The target was an anti-sigma factor antagonist from Actinomycetota: MAAHSLSLEVDRREDGAPCLIVGGEIDLSTAPALEEAAGALLDERPNTLVLDFAGVPFCDSSGIGVLVRLYNRATVIGCRLVVRRPTVNVRGVLDMTSLTRVLRIDGDQPDASPTT

The starting binder was a nanobody (VHH) of 126 residues: QVQLVESGGGLVQAGGSLRLSCAASGRISSDYAMGWFRQAQGKEREFVATIRLPVNVKYYTNSVKGRFTISRDDATNTVYLQMNSLKPEDTAIYYCAANQNPKLFGLEEPDDVDYWGQGTQVTVSS

The site lay where the target's strands, bearing Leu8 to Arg12 and Leu20, met a helical face running from Ala33 to Glu44. In the binder's CDR2 loop, Lys58 made backbone-to-backbone hydrogen bonds with target Leu8 and Val10, while Pro54, Val55, Val57 and Tyr59 packed nearby. From CDR3, Leu104 and Phe105 reached the helical face. Residues are numbered sequentially along each chain, not by an antibody scheme. Every structure and outcome described here was predicted by computation, and none was measured.

The first design put tyrosine in place of binder Val57, and the modelled interface deteriorated sharply. Valine had rested against target Leu8 and Ala37, between strand and helix, whereas the mutant could not be placed on the target with confidence. A rigid aromatic ring was probably a poor fit for that space. The starting sequence remained the current lead.

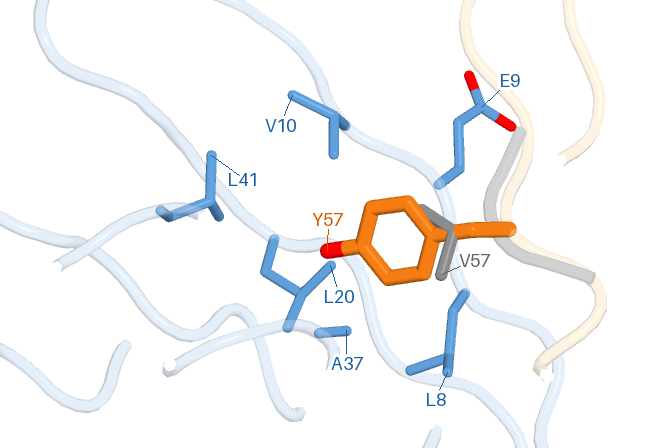
Tyrosine (orange) in place of binder Val57 (gray), overlaid on the earlier pose, with target residues including Leu8 and Ala37 in blue. In every panel, a dashed line is a polar contact in that particular model; some don't hold up in repeat predictions, and the text doesn't count them.

With tyrosine in place of binder Val55 and proline in place of Phe105, the modelled interface improved. Tyr55 kept the valine's contacts with target Ala33 and Glu36 and exchanged Leu8 for Pro32. Phe105 had touched target Val10, Ala40 and Leu41, while the smaller proline sat against Ala40 and Glu44. Both positions thus shifted toward the helical face. Tyrosine may have covered that surface better, and proline may have stiffened CDR3, but their contributions could not be separated. Both mutations were carried forward in the current lead.

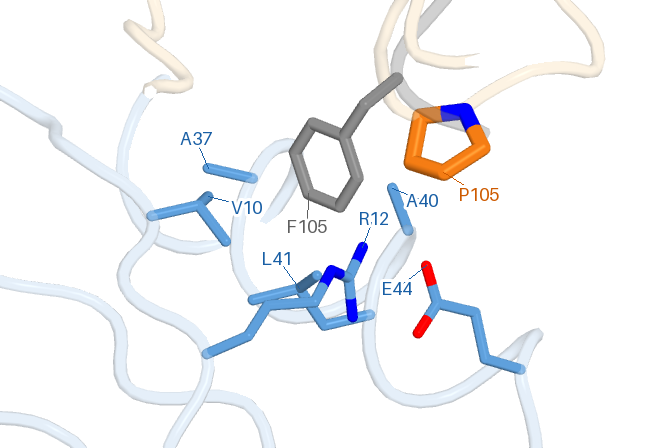
Proline in place of binder Phe105, beside target Val10, Ala40, Leu41 and Glu44.

Serine in place of binder Tyr55, together with tyrosine in place of Val57, caused a large deterioration of the modelled interface. The old residues had covered target Pro32, Ala33 and Glu36 from position 55 and Leu8 from position 57; the new design had no reliable pose. Serine offered little packing surface, although Tyr57, which had already failed alone, may have been sufficient cause.

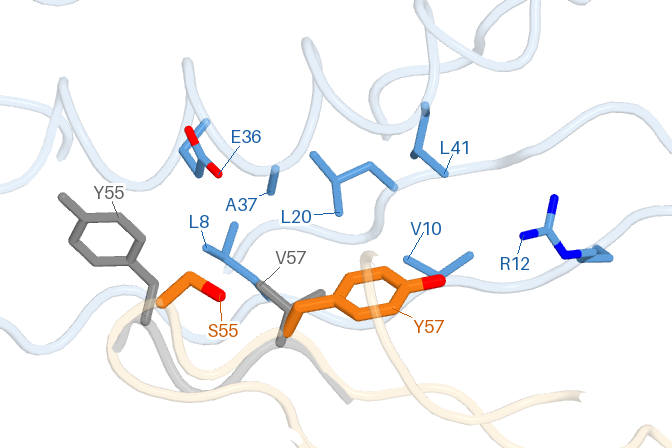
Serine and tyrosine in place of binder Tyr55 and Val57, overlaid on the earlier pose near target Leu8, Glu36 and Ala37.

Next came glycine in place of binder Lys58 and methionine in place of Glu108. The modelled interface deteriorated severely, and no convincing complex emerged. In the current lead, Lys58 bonded to the backbone of target Leu8 and Val10, and Glu108 formed a salt bridge with target Arg12. Glycine can make the same backbone bonds, but its flexibility may have loosened the pairing, while methionine had no charge with which to maintain the bridge.

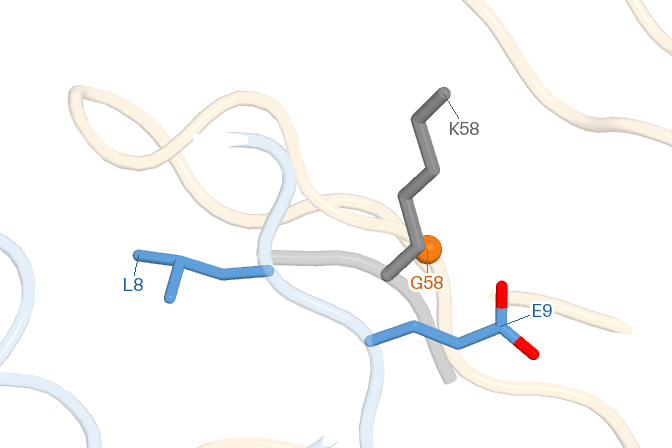
Glycine in place of binder Lys58, overlaid on the earlier pose beside target Leu8 and Glu9.

When the binder carried alanine in place of Pro105 and arginine in place of Glu108, the modelled interface deteriorated. Proline had lain against target Ala40 and Glu44, but alanine only grazed Glu44. Arg108 gained a salt bridge with target Glu44 and brought its positive charge close to target Arg12, the glutamate's former partner. The new bridge apparently did not offset the repulsion and thinner packing taken together.

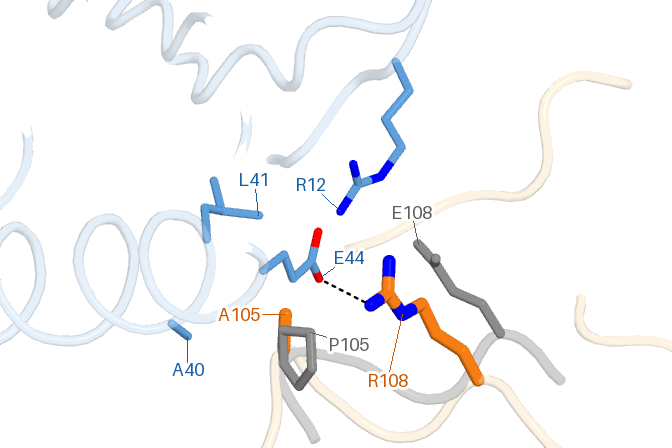
Alanine and arginine in place of binder Pro105 and Glu108, with target Arg12, Ala40, Leu41 and Glu44.

A single mutation, asparagine in place of binder Tyr59, made the modelled interface deteriorate greatly. The tyrosine had leaned on target Val10, and without it the binder's position became uncertain. A short polar amide was presumably a poor substitute for an aromatic ring against this hydrophobic side chain.

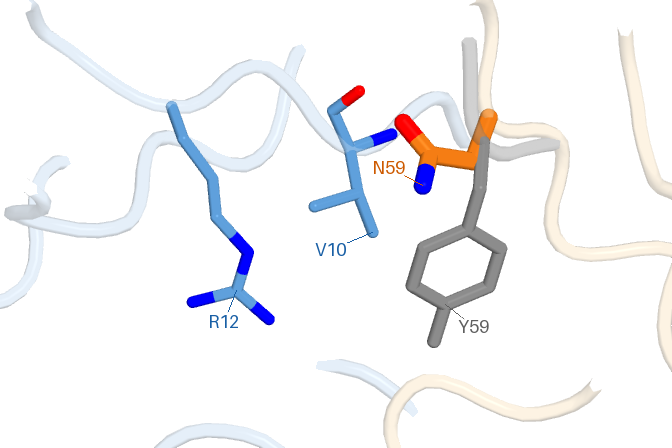
Asparagine in place of binder Tyr59, near target Val10 and Arg12.

The following design had tyrosine in place of binder Asn56 and valine in place of Lys58, and its modelled interface deteriorated markedly. Position 56 still only brushed target Leu8. Val58 preserved the backbone bonds to target Leu8 and Val10 and added packing against Glu9. Elsewhere, binder Pro105 lost contact with target Ala40, but these modest changes did not readily explain so large a decline.

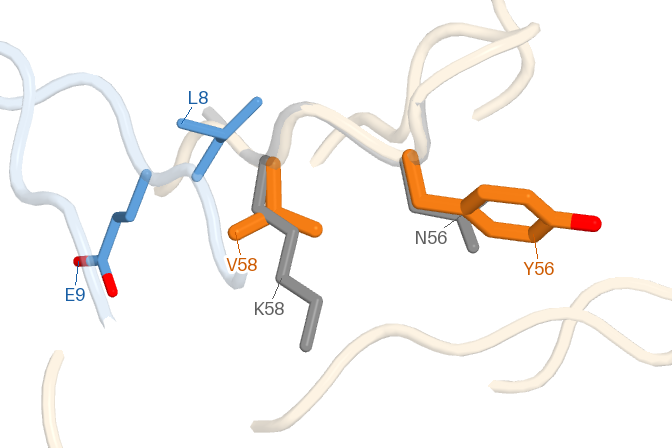
Valine and tyrosine in place of binder Lys58 and Asn56, with target Leu8 and Glu9.

Threonine in place of binder Tyr55 was paired with lysine in place of Glu109, and the modelled interface deteriorated. Threonine retained target Ala33 and Glu36 but no longer reached Pro32. Position 109 had no lasting contact in either form. Although binder Val57 gained packing against target Ala37, as did binder Glu108 against target Arg12, the smaller side chain at 55 or an indirect effect of the charge reversal seemingly mattered more.

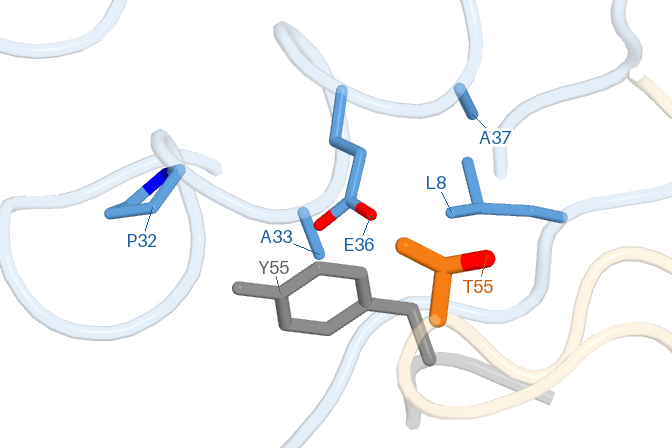
Threonine in place of binder Tyr55, beside target Pro32, Ala33 and Glu36.

With tyrosine in place of binder Arg52 and phenylalanine in place of Lys58, the modelled interface deteriorated steeply, leaving no dependable pose. Arg52 had made no steady contact with the target, whereas Lys58 had paired with the backbone of target Leu8 and Val10. Either ring might have disturbed the shape of CDR2 on which that pairing relied.

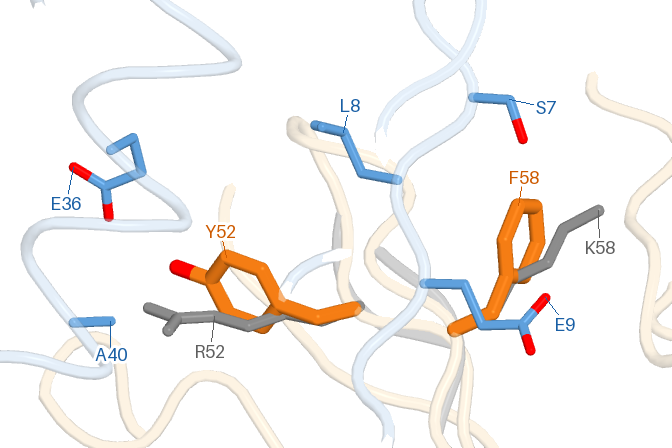
Phenylalanine and tyrosine in place of binder Lys58 and Arg52, overlaid on the earlier pose near target Leu8, Glu9, Glu36 and Ala40.

Phenylalanine in place of binder Tyr59 improved the modelled interface. The ring still lay against target Val10, and binder Glu108 now packed against its salt-bridge partner, target Arg12. Because only a hydroxyl group had been removed, the gain could be assigned to that change. Together with the asparagine result, it suggested that this spot favored a nonpolar ring. The design became the current lead.

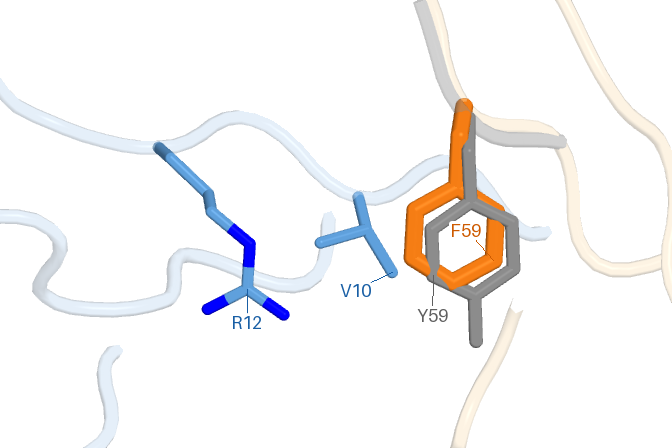
Phenylalanine in place of binder Tyr59, near target Val10 and Arg12.

The next design introduced alanine in place of binder Leu53 and methionine in place of Val57, and the modelled interface improved. Neither residue at 53 touched the target consistently. Where Val57 had contacted only target Leu8 in the current lead, methionine reached Leu8, Val10, Leu20 and Ala37. Its flexible, unbranched chain probably threaded into a hydrophobic recess that tyrosine could not fit. Met57 was thus the likelier source of the gain, though it was never tested alone. Both mutations joined the current lead.

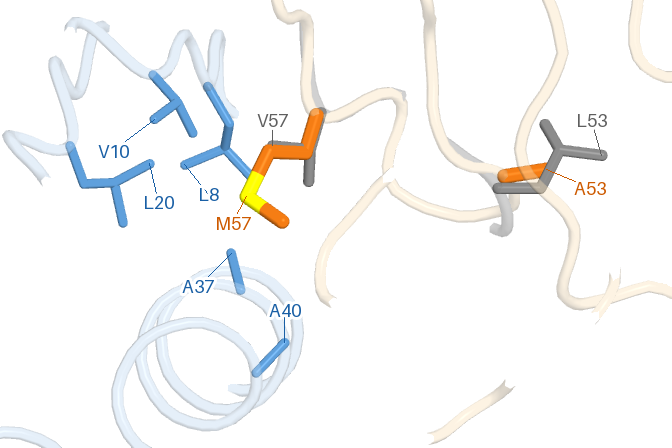
Methionine and alanine in place of binder Val57 and Leu53, with target Leu8, Val10, Leu20 and Ala37.

Proline in place of binder Asn56 and lysine in place of Pro105 brought a severe deterioration of the modelled interface, with no trustworthy placement of the binder. Asn56 had only skimmed target Leu8, but Pro105 by now nestled against target Ala40, Leu41 and Glu44. Proline at 56 may have strained the CDR2 backbone, or lysine may have failed to reproduce the compact packing at 105.

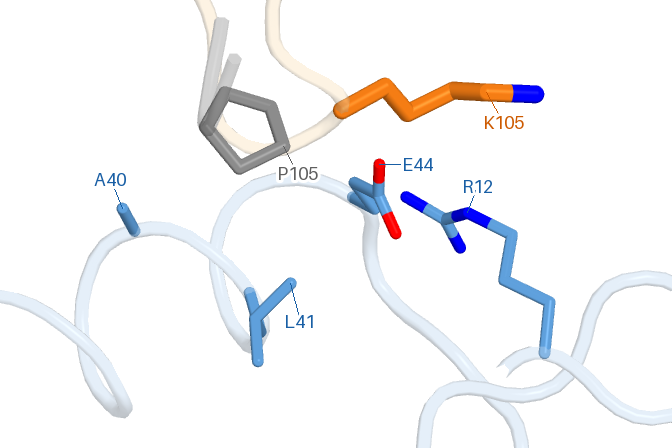
Lysine in place of binder Pro105, overlaid on the earlier pose near target Ala40, Leu41 and Glu44.

Tyrosine in place of binder Phe59 was combined with tryptophan in place of Glu108. The modelled interface deteriorated sharply, and the pose became doubtful. Phe59 had contacted target Val10, while Glu108 had both packed against target Arg12 and formed a salt bridge with it, despite lying near the like charge of target Glu44. Since earlier leads had tolerated Tyr59, suspicion fell mainly on the bulky, uncharged tryptophan.

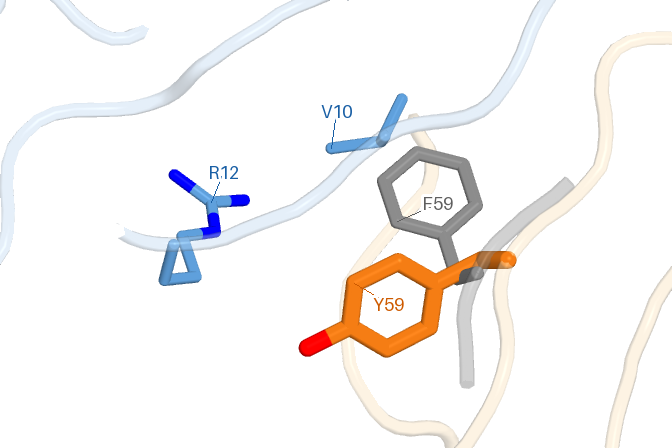
Tyrosine in place of binder Phe59, near target Val10 and Arg12.

Given valine in place of binder Asn56 and isoleucine in place of Pro105, the modelled interface deteriorated greatly. No confident complex remained in which to trace the old light touch on target Leu8 or the packing against target Ala40, Leu41 and Glu44. Both new residues were beta-branched and may have resisted the turns that asparagine and proline often occupy in loops.

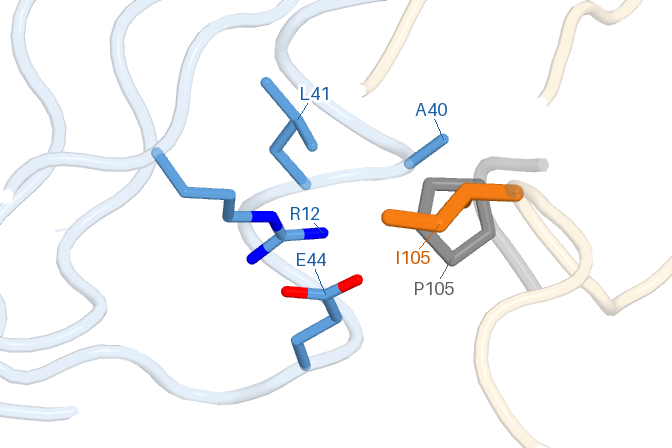
Isoleucine in place of binder Pro105, beside target Ala40, Leu41 and Glu44.

A design with tyrosine in place of binder Lys58 and phenylalanine in place of Pro105 showed a large deterioration of the modelled interface and no settled pose. It altered both the residue paired with target Leu8 and Val10 and the one resting on target Ala40, Leu41 and Glu44. The starting binder had accommodated Phe105, whereas every design that replaced Lys58 had fared badly, so position 58 was a plausible, though unproven, cause.

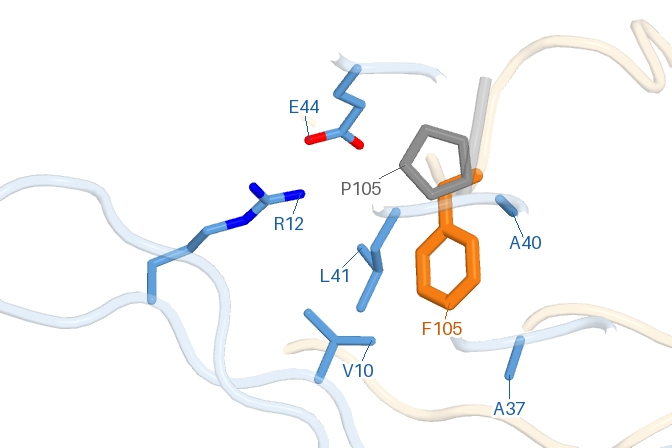
Phenylalanine in place of binder Pro105, with target Val10, Ala40, Leu41 and Glu44.

Histidine in place of binder Arg52, with glutamate in place of Asn56, made the modelled interface deteriorate steeply. The binder could no longer be positioned reliably, although Arg52 had lacked any steady contact and Asn56 had scarcely met target Leu8. Direct contacts therefore offered no explanation. The shape of CDR2, or a shift toward negative charge near an acidic site, may have been responsible.

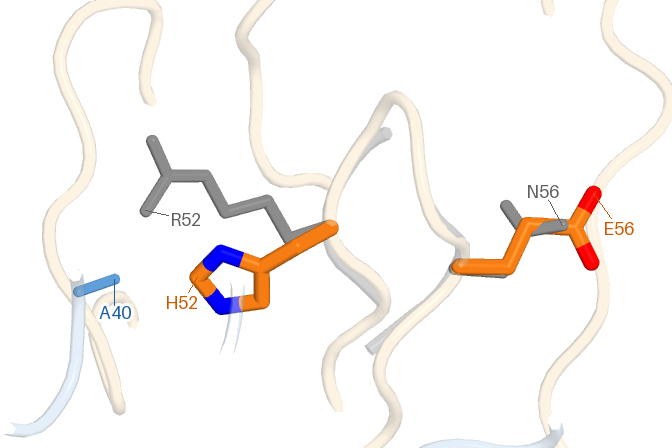
Glutamate and histidine in place of binder Asn56 and Arg52, overlaid on the earlier pose with target Ala40.

With valine in place of binder Tyr55 and arginine in place of Pro105, the modelled interface deteriorated. Valine kept target Ala33 and Glu36 and added Leu8, and binder Met57 picked up target Leu41. Arg105, however, packed only against target Glu44, giving up Ala40 and Leu41. That loss of nonpolar contact may have outweighed the gains, though removal of the ring at 55 could also have contributed.

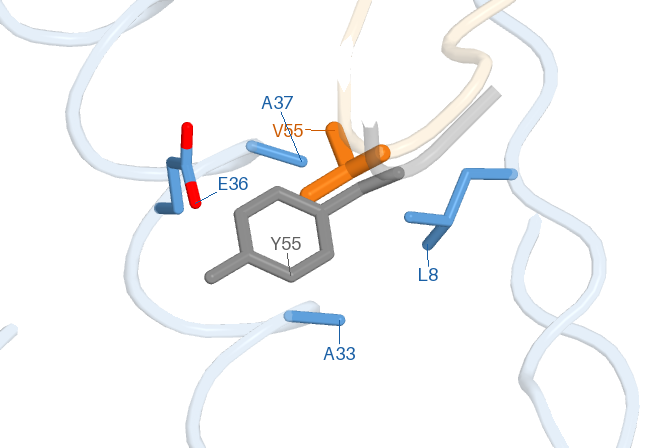
Valine in place of binder Tyr55, beside target Leu8, Ala33 and Glu36.

Phenylalanine in place of binder Tyr55 and tyrosine in place of Pro105 led to a severe deterioration of the modelled interface. The old residues had rested on target Ala33 and Glu36 and on target Ala40, Leu41 and Glu44, respectively; the mutant yielded no credible pose. Exchanging proline for a large aromatic residue was the more drastic mutation and perhaps the more damaging, but neither was isolated.

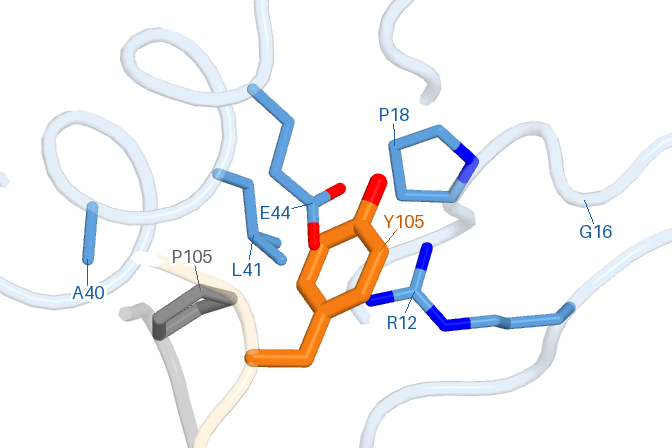
Tyrosine in place of binder Pro105, overlaid on the earlier pose near target Arg12, Ala40, Leu41 and Glu44.

The best design overall carried Ala53, Tyr55, Met57, Phe59 and Pro105. Its modelled interface was confidently predicted and had improved greatly over that of the starting binder.

Its sequence was: QVQLVESGGGLVQAGGSLRLSCAASGRISSDYAMGWFRQAQGKEREFVATIRAPYNMKFYTNSVKGRFTISRDDATNTVYLQMNSLKPEDTAIYYCAANQNPKLPGLEEPDDVDYWGQGTQVTVSS

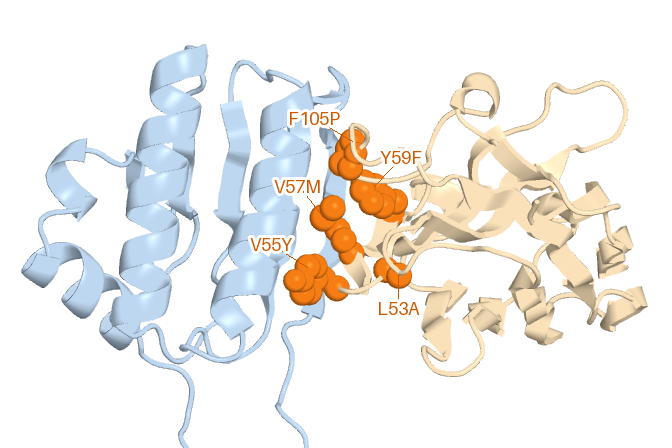
The whole final complex, with the target in pale blue, the binder in pale orange and the side chains that differ from the start as orange spheres.

The predictions favored a binder whose CDR2 paired with the target's strand and filled the hydrophobic space beside it. Binder Lys58 supplied the backbone bonds to target Leu8 and Val10, a flexible methionine at 57 reached toward target Leu20 and Ala37, and a nonpolar ring at 59 covered target Val10. In the binder's framework, Tyr60 lay against target Glu9, and Lys65 formed a salt bridge with target Asp11. Along the helical face, the preferred combination was tyrosine at 55, against target Ala33 and Glu36, and a compact proline at 105, against target Ala40, Leu41 and Glu44. A glutamate at 108 complemented target Arg12.

The predictions most clearly disfavored tyrosine at binder position 57 and the small, polar asparagine at 59. Designs that replaced binder Arg52, Asn56, Lys58 or Glu108, or that gave up Tyr55 or Pro105, also all deteriorated. Those mutations were only ever tested in pairs, so the case for keeping each residue was less certain.